# Substitutions in an antibody Fv against a DUF2203 protein

The starting design is an antibody Fv that sits across a helical face and neighboring loops of its target, a DUF2203 domain-containing protein from a Chloroflexota bacterium. Every structure and binding outcome here is computed, not measured.

Target sequence: MDSFDRYFTEEEANALLEELLPDIELLISTRNRIVEIQPEFDSGLQKALGNGGSHATGELLILMGRIQRLVERIQRTGALVKNLEQGLLDFPAEREGRTVYLCWQYGEPTVAYWHDIDAGFAGRQPL

Starting design: VH: QVQLVQSGAEVKKPGSSVKVSCKASGYTFDSFAINWVRQAPGQGLEWIGQIIPLTGTTNYNAKFQGRVTITVDKSTTTAYMELSSLRSEDTAVYFCAGDLVRRGTQSLEYWGQGTTVTVSS VL: DIQMTQSPSSLSASVGDRVTITCKASQDIKKYLAWYQQKPGKAPKFLIYYASKLAWGVPDRFSGSGSGTDFTLTISSLQPEDFATYFCQQGYVIVLTFGQGTKLEIK

A model of the two together, with the target as the first chain:
Amino acid sequence: MDSFDRYFTEEEANALLEELLPDIELLISTRNRIVEIQPEFDSGLQKALGNGGSHATGELLILMGRIQRLVERIQRTGALVKNLEQGLLDFPAEREGRTVYLCWQYGEPTVAYWHDIDAGFAGRQPL
Amino acid sequence: QVQLVQSGAEVKKPGSSVKVSCKASGYTFDSFAINWVRQAPGQGLEWIGQIIPLTGTTNYNAKFQGRVTITVDKSTTTAYMELSSLRSEDTAVYFCAGDLVRRGTQSLEYWGQGTTVTVSS
Amino acid sequence: DIQMTQSPSSLSASVGDRVTITCKASQDIKKYLAWYQQKPGKAPKFLIYYASKLAWGVPDRFSGSGSGTDFTLTISSLQPEDFATYFCQQGYVIVLTFGQGTKLEIK
């Protein structure tokens, strides 16, 4: 039932992460700028916005487009962006015959955790 | 060139709180995790915790959990460490130190000059 | 928490000597090990990261080696300005820990 375009080993996830770090930083900083302009987006970026004529409205549209393109670029590699604010990525992997996520949060030196698909960050275990 | 400049020495009574500042300059503030490390007289280095300004994430040494709060003010590029319920054992020099997150090694490249906190009756 | 144990606690040596300081981790930390030099009354100075990479501006008489649990800092020809206390630090997990320090005294 759970099927992904790519499955990662620990080594593959860490190598990809090294390449993705600049994009991940830009993603988080772009999200932060959006929240500065429109604080109601602090909990997520899924709301439609009415455009006024303000600088914030025009800049907001540009920043939202950047988020979309960065997420698409990251996810095209097979990594999953799970939380923009905390910089949380999951990498589909196989462990003992079933699909799991290798789990990484911005600031961690390496991909060192895993969890079942439905367990989330809070349920993660050391590799 | 990166500089971390800390607030001046503090003399405190047991049971009070202290808040030490760490002003960063010469780099992109969001690129670093700001760590706090203390050193009691004649002793080694003890990590207190960190904040990652880009995400706001804080991580604390369990020894200090519940007594320490680390914050940032991005507009002034200043990190703060507040330690409450002070005891004489908290007498130490308190350092802030920066770790460049993109390097991925959690190594403390830049250090403030230290802030002496003395807790005595 | 990952414990870091340095040996020796203190060491006396003469200018020109080869000095070796060791650091042992309580678990595998790969190469996520840094070394610092601290002189009295000063902040620690960043020397080595990722077990063996020299920080900018550090003289090449300093070198680091090791991986896993056993690590070594070497000063190939001791200079008068190398009198200091040296600390190792693991960065493998978010919770950072330091060795207890090695005080290097010049005879």
């Amino acid at each position: 039932m759970d099927s992904f375009d790519r499955y990662f080993t620990e080594e593959e996830a860490n190598a990809l992460l090294e390449e993705l770090l600049p994009d991940i930083e830009l993603l988080i900083s772009t999200r932060n700028r959006i929240v500065e302009i429109q604080p109601e987006f602090d909990s997520g970026l899924q709301k439609a916005l009415g455009n006024g004529g303000s600088h914030a409205t025009g800049e907001l549209l540009i920043l939202m487009g950047r988020i979309q393109r960065l997420v698409e670029r990251i996810q095209r590699t097979g990594a999953l962006v799970k939380n923009l604010e905390q910089g949380l990525l999951d990498f589909p992997a196989e462990r003992e015959g079933r699909t799991v996520y290798l789990c990484w949060q911005y600031g961690e030196p390496t991909v060192a955790y895993w969890h079942d698909i439905d367990a989330g960050f809070a349920g993660r275990q050391p590799l | 060139q990166v500089q971390l400049v800390q607030s001046g020495a503090e003399v405190k009574k047991p049971g009070s709180s202290v808040k030490v500042s760490c002003k960063a300059s010469g780099y992109t503030f969001d690129s670093f995790a700001i760590n706090w490390v203390r050193q009691a007289p004649g002793q080694g280095l003890e990590w207190i915790g960190q904040i990652i300004p880009l995400t706001g994430t804080t991580n604390y040494n369990a020894k200090f959990q519940g007594r320490v709060t680390i914050t940032v003010d991005k507009s002034t590029t200043t990190a703060y460490m507040e330690l409450s319920s002070l005891r004489s054992e908290d007498t130490a020099v308190y350092f802030c130190a920066g770790d460049l997150v993109r390097r991925g090694t959690q190594s403390l490249e830049y250090w403030g000059q230290g802030t002496t906190v003395t807790v005595s009756s | 928490d990952i414990q870091m144990t340095q040996s020796p606690s203190s060491l006396s040596a003469s200018v020109g000597d080869r000095v070796t300081i060791t650091c042992k981790a309580s678990q595998d930390i790969k190469k996520y090990l840094a070394w610092y030099q601290q002189k009295p009354g000063k902040a620690p100075k960043f020397l080595i990261y990722y077990a063996s990479k020299l920080a900018w501006g550090v003289p090449d008489r300093f070198s680091g080696s090791g991986s896993g649990t056993d690590f070594t800092l070497t000063i190939s020809s001791l200079q008068p300005e190398d009198f200091a206390t040296y600390f190792c630090q693991q960065g493998y997990v978010i919770v950072l820990t330091f060795g207890q320090g090695t005080k290097l005294e010049i005879k």

Residues are numbered sequentially along each chain, not by an antibody scheme.

In CDR-H2, heavy-chain Ile52, Leu54 and Thr55 gather around target Tyr106, joined by Val101 from CDR-H3. Leu54 also lies along the target helix, while heavy-chain Thr57 hydrogen-bonds to target Gln86. Heavy-chain Arg102 rests on target Leu21 and Pro22 and forms a salt bridge with Glu25. Heavy-chain Gln106 and light-chain Tyr32 both meet target Pro109, and light-chain Ile94 touches target Glu108.

Each mutant is made from, and compared with, the best design so far, called the incumbent.

## Heavy-chain G104R

The calculation favors G104R, and this mutant becomes the incumbent. Glycine at this CDR-H3 position only grazes target Pro109. Arginine lies against target Leu17, Leu21 and Pro109, forms a salt bridge with Glu18 and hydrogen-bonds to the Pro109 backbone. Its long stem and charged tip plausibly suit a nonpolar patch with an acidic edge. Elsewhere, light-chain Tyr92 gains contact with target Ala112, while the heavy-chain Thr57 hydrogen bond and the light-chain Ile94 contact disappear.

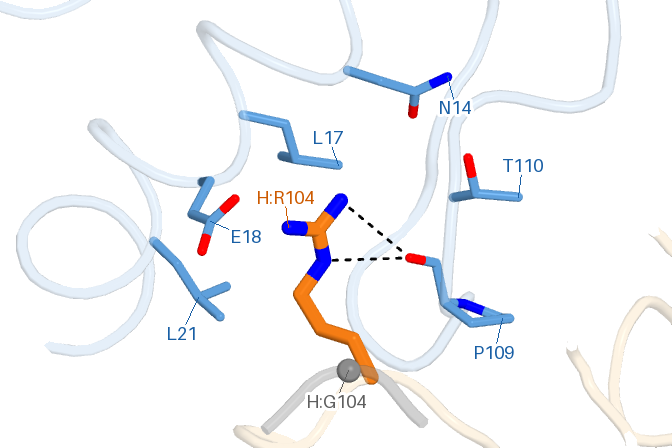
Heavy-chain G104R, with the old residue in gray, the new side chain in orange, and target residues including Leu17, Glu18, Leu21 and Pro109 in blue. Only one of the repeated predictions is pictured each time, with dashes for its possible hydrogen bonds; the discussion ignores those that don't recur across predictions.

## Heavy-chain T57N

T57N leaves predicted affinity about the same, so the incumbent stays. In CDR-H2, threonine now only brushes target Gln86 and Gln105. Asparagine packs against Gln86 and hydrogen-bonds to its backbone, but heavy-chain Arg104 loses touch with target Leu17. A new hydrogen bond may bring little when its partners must give up water to form it.

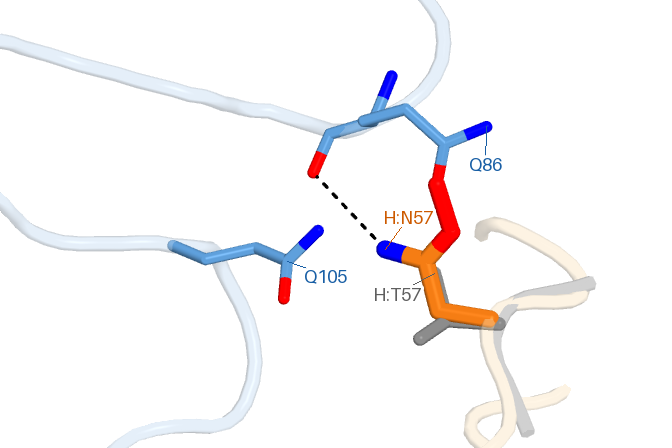
Heavy-chain T57N beside target Gln86 and Gln105.

## Heavy-chain R104E

With R104E, predicted affinity is far lower, and arginine is retained. The mutant cannot be placed reliably on the target, so its contacts are unknown. Arginine pairs with target Glu18 in the incumbent, which suggests that glutamate would bring like charges together, besides covering the nearby leucines less well.

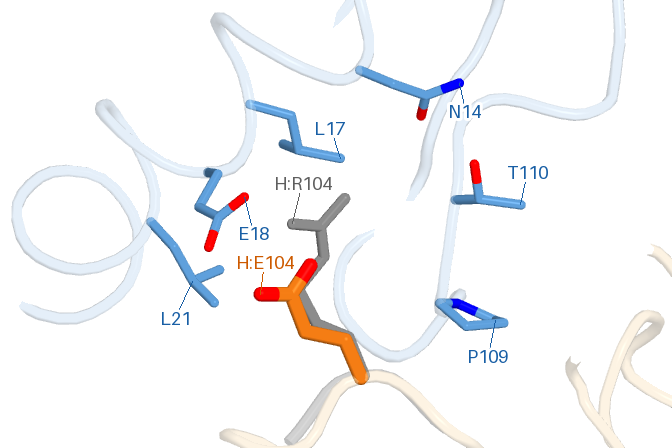
Heavy-chain R104E overlaid on the incumbent's pose, near target Leu17, Glu18, Leu21 and Pro109.

## Heavy-chain V101N

V101N is disfavored by the calculation and is dropped. Valine in CDR-H3 rests against target Tyr106, whereas asparagine finds no lasting partner on the target. Neighboring heavy-chain Arg102 also loses its packing against target Leu21 and Glu25. A small nonpolar side chain probably suits the aromatic ring better than an amide does, and may help position the loop.

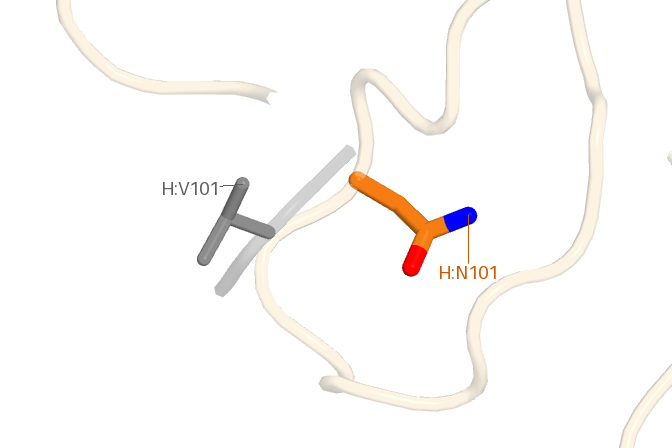
Heavy-chain V101N, with the old binder overlaid on the new pose and no target residue near enough to draw.

## Heavy-chain R102Y

Predicted affinity is lower for R102Y, and the incumbent stands. The CDR-H3 arginine runs along target Leu21 and Glu25 and pairs with the latter's charge. Tyrosine holds no consistent contact with the target. Its rigid, neutral ring apparently replaces neither arginine's flexible reach nor its salt bridge.

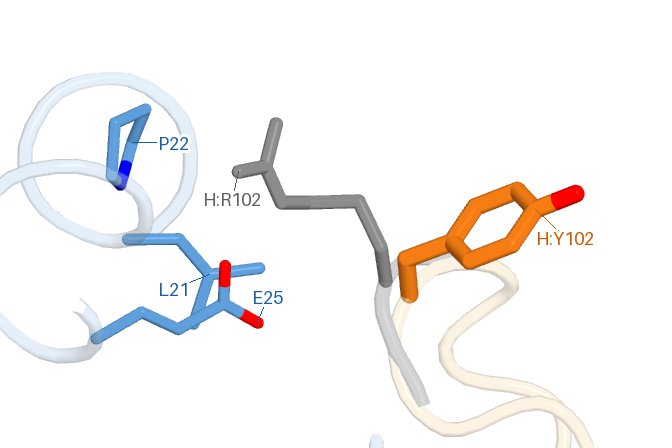
Heavy-chain R102Y with target Leu21, Pro22 and Glu25.

## Heavy-chain T105M

The calculation is essentially indifferent to T105M, which is not kept. Threonine in CDR-H3 only skims target Pro109, and the longer methionine settles on nothing in the target. In the light chain, Ile94 regains target Glu108, while Tyr32 loses target Pro109 and Tyr92 loses target Ala112. Extra nonpolar surface seems to offer little without a partner to cover.

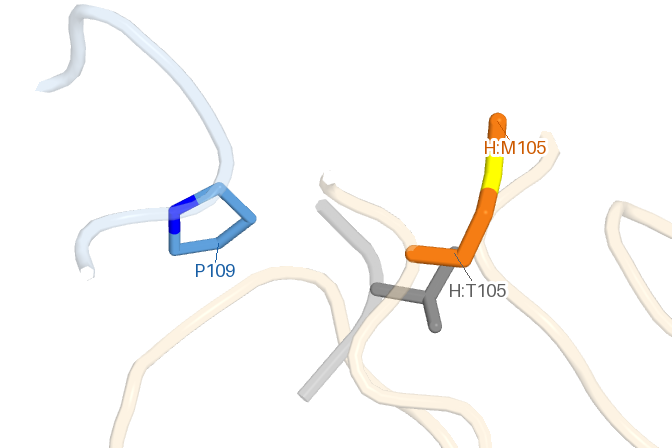
Heavy-chain T105M near target Pro109.

## Light-chain G91K

G91K comes out level with the incumbent in predicted affinity, so glycine stays. Lysine in CDR-L3 packs against target Pro109, which glycine scarcely reaches. Hydrogen bonds appear elsewhere, including one from light-chain Tyr92 to target Glu10. However, heavy-chain Thr55, Arg102 and Arg104 lose their packing with target Tyr106, Leu21 and Pro109, respectively. The gains and losses may cancel.

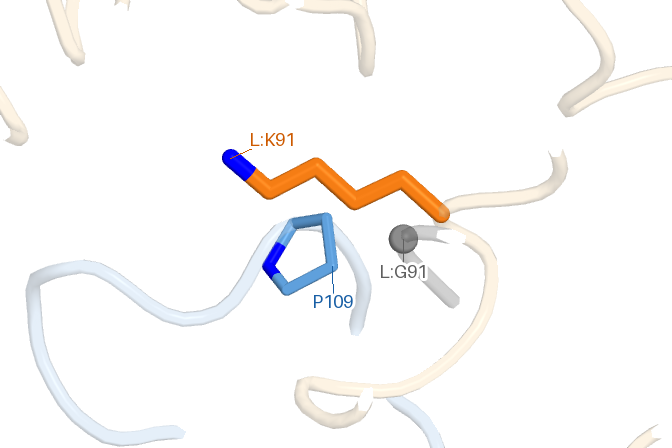
Light-chain G91K beside target Pro109.

## Heavy-chain I52T

I52T lowers predicted affinity and is set aside. Both side chains at this CDR-H2 position touch target Tyr106, so the contacts alone do not explain the difference. Possibly the smaller, more polar threonine makes a poorer cover for the ring.

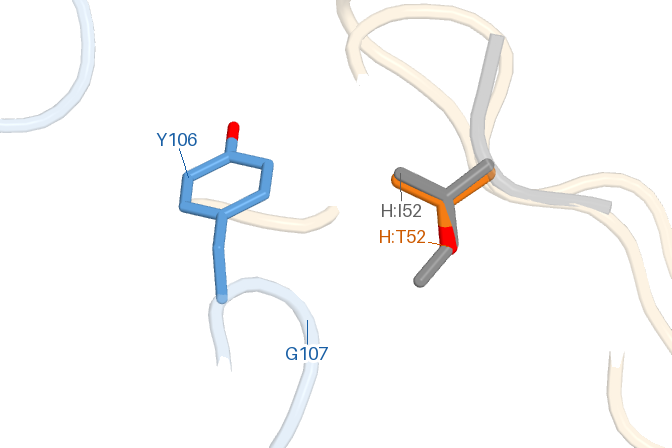
Heavy-chain I52T with target Tyr106 and Gly107.

## Heavy-chain T55Y

The calculation strongly disfavors T55Y, leaving the incumbent in place. Threonine in CDR-H2 nestles among target Ile28, Gln86 and Tyr106. No trustworthy binding arrangement emerges for the mutant, so any explanation is tentative, but a tyrosine ring may be too large for that space.

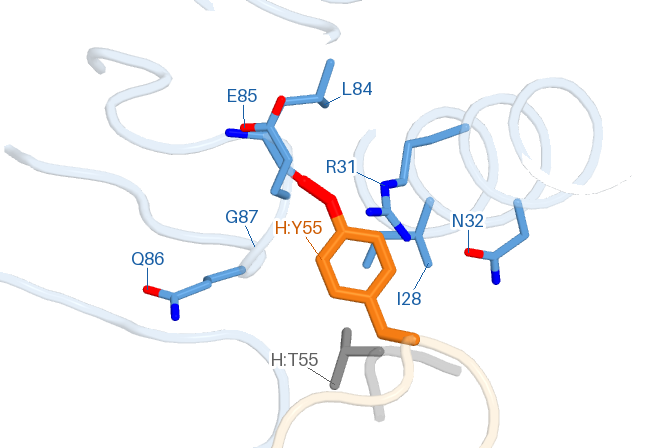
Heavy-chain T55Y with target residues including Ile28, Arg31, Asn32 and Gln86.

## Light-chain V93R

Predicted affinity is higher with V93R, which joins heavy-chain G104R in the new incumbent. Valine in CDR-L3 touches only target Tyr113. Arginine keeps that contact, extends to target Pro126 and hydrogen-bonds to the backbone of Ala112. It forms no salt bridge, so the benefit probably comes from reach and hydrogen bonding, added without sacrificing existing contacts.

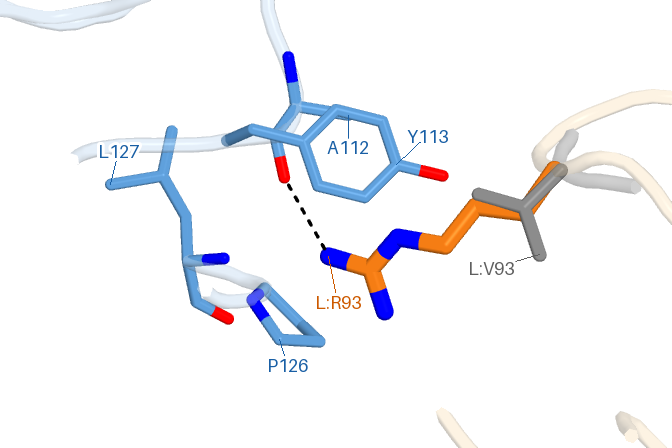
Light-chain V93R among target Ala112, Tyr113, Pro126 and Leu127.

## Light-chain Y32F

Y32F makes no appreciable difference to predicted affinity, and tyrosine remains. Both rings at this CDR-L1 position lie against target Pro109 and Thr110. Since the substitution removes only the hydroxyl, whatever this residue contributes seems to come from its ring.

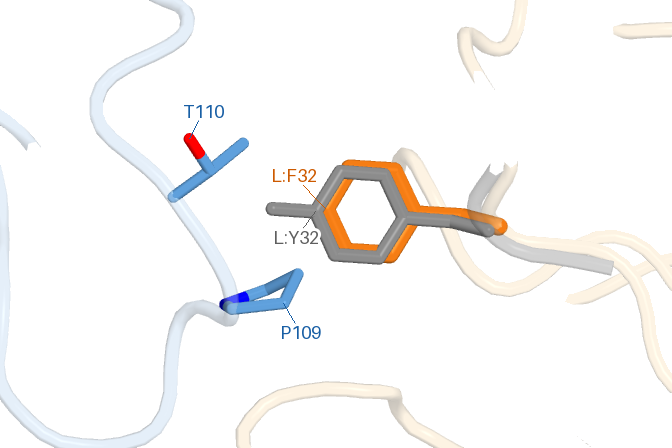
Light-chain Y32F beside target Pro109 and Thr110.

## Heavy-chain Q106N

Q106N is neither favored nor disfavored by the calculation, and is not carried forward. The shorter amide in CDR-H3 still meets target Pro109, as glutamine does, and heavy-chain Ile52 picks up a contact with target Gly107. Either side-chain length appears adequate here.

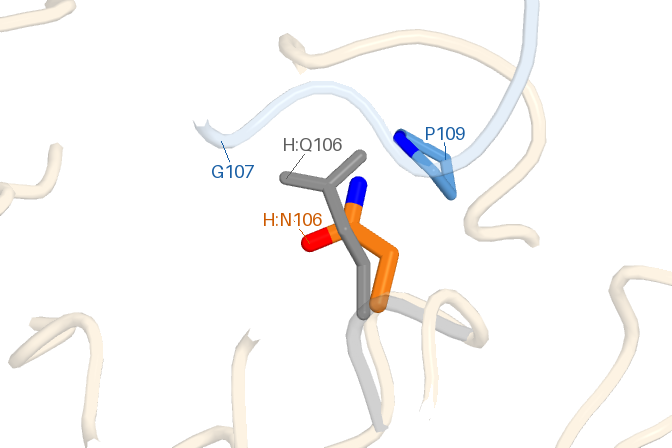
Heavy-chain Q106N with target Gly107 and Pro109.

## Heavy-chain L54F

The L54F mutant has lower predicted affinity, so leucine is kept. Both residues in CDR-H2 touch target Glu25, Ile28, Ser29 and Tyr106, and both hydrogen-bond through their backbone to Asn32. These unchanged partners offer no explanation. Heavy-chain Arg102 does lose contact with target Pro22, hinting that the bulkier ring shifts the fit along the helix.

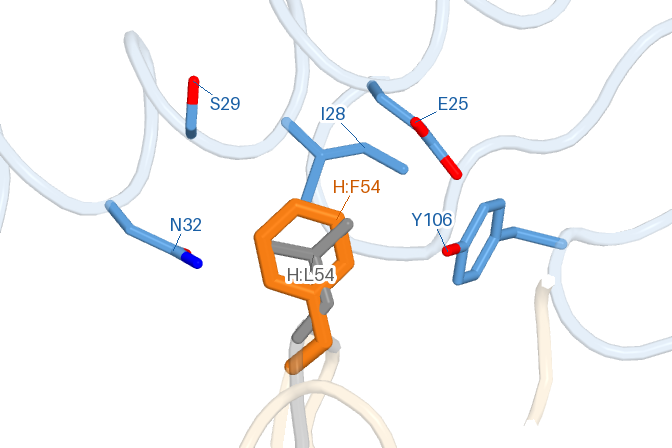
Heavy-chain L54F among target Glu25, Ile28, Ser29, Asn32 and Tyr106.

## Heavy-chain R104N

Predicted affinity falls sharply with R104N, and the incumbent is unchanged. In the current model, arginine spans target Leu17, Leu21 and Pro109, without its earlier salt bridge or hydrogen bond. Asparagine hydrogen-bonds to the Pro109 backbone but packs only against Leu21. Heavy-chain Arg102 and light-chain Tyr32 and Tyr92 also lose contacts, and new ones to target Gly107 do not compensate. Because a neutral replacement fares badly here, as the acidic one does, arginine's length probably matters in addition to any effect of charge.

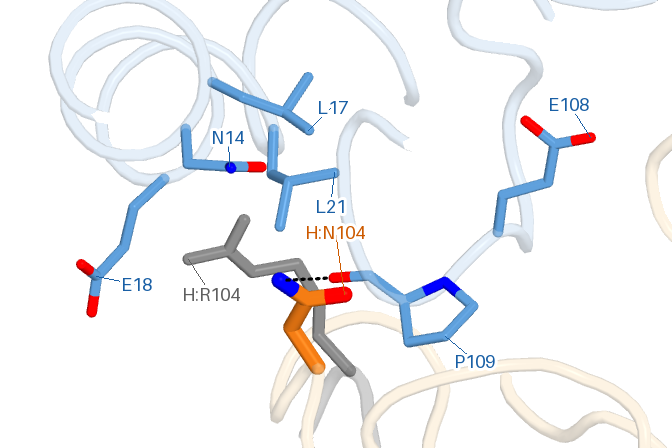
Heavy-chain R104N with target residues including Leu17, Glu18, Leu21 and Pro109.

## Heavy-chain R102H

R102H is disfavored by the calculation and is not adopted. Arginine touches target Leu21, Pro22 and Glu25, forming a salt bridge with the glutamate. Histidine, shorter and mostly uncharged at neutral pH, keeps only Leu21. As with tyrosine, the likely cost is the loss of a positive charge able to reach Glu25.

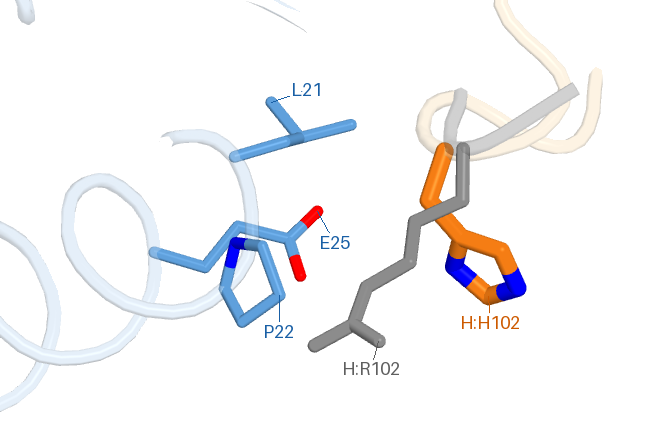
Heavy-chain R102H beside target Leu21, Pro22 and Glu25.

## The final design

The best design carries heavy-chain G104R and light-chain V93R. Its predicted affinity is far higher than that of the starting design, and its interface is modelled with confidence. That interface also includes a salt bridge from light-chain Lys30 to target Glu10, which no mutant tests.

Final design: VH: QVQLVQSGAEVKKPGSSVKVSCKASGYTFDSFAINWVRQAPGQGLEWIGQIIPLTGTTNYNAKFQGRVTITVDKSTTTAYMELSSLRSEDTAVYFCAGDLVRRRTQSLEYWGQGTTVTVSS VL: DIQMTQSPSSLSASVGDRVTITCKASQDIKKYLAWYQQKPGKAPKFLIYYASKLAWGVPDRFSGSGSGTDFTLTISSLQPEDFATYFCQQGYRIVLTFGQGTKLEIK

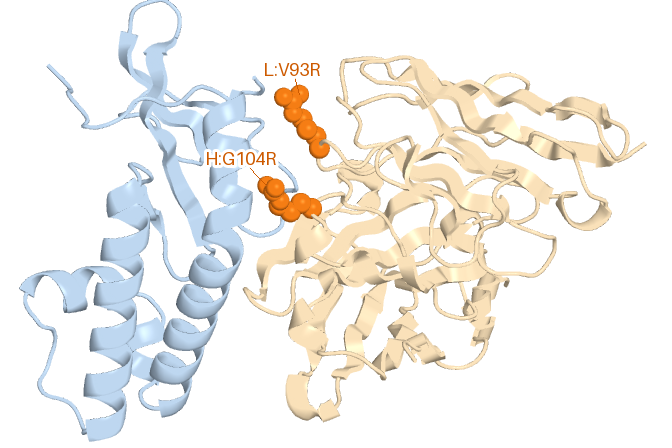
The whole final complex, with the target in pale blue, the binder in pale orange, and the heavy-chain G104R and light-chain V93R side chains as orange spheres.

## What this target wants from a binder

Around target Tyr106 and Ile28, the predictions favor compact, mostly nonpolar side chains: heavy-chain Ile52, Leu54, Thr55 and Val101. They argue against polar replacements at positions 52 and 101 and aromatic bulk at 54 and especially 55.

Along the target helix from Leu17 to Glu25, they favor long, positively charged side chains. Heavy-chain Arg102 pairs with target Glu25, and heavy-chain Arg104 spans the helix leucines and Pro109. Rings at 102 and shorter neutral or acidic residues at 104 are the changes to avoid. Arginine is also preferred at light-chain position 93, where it reaches target Ala112, Tyr113 and Pro126.

Heavy-chain positions 57, 105 and 106 and light-chain positions 32 and 91 tolerate the substitutions tried, without predicted gain. Overall, the predictions favor preserving the close fit around target Tyr106 while extending long side chains onto nearby uncovered surface.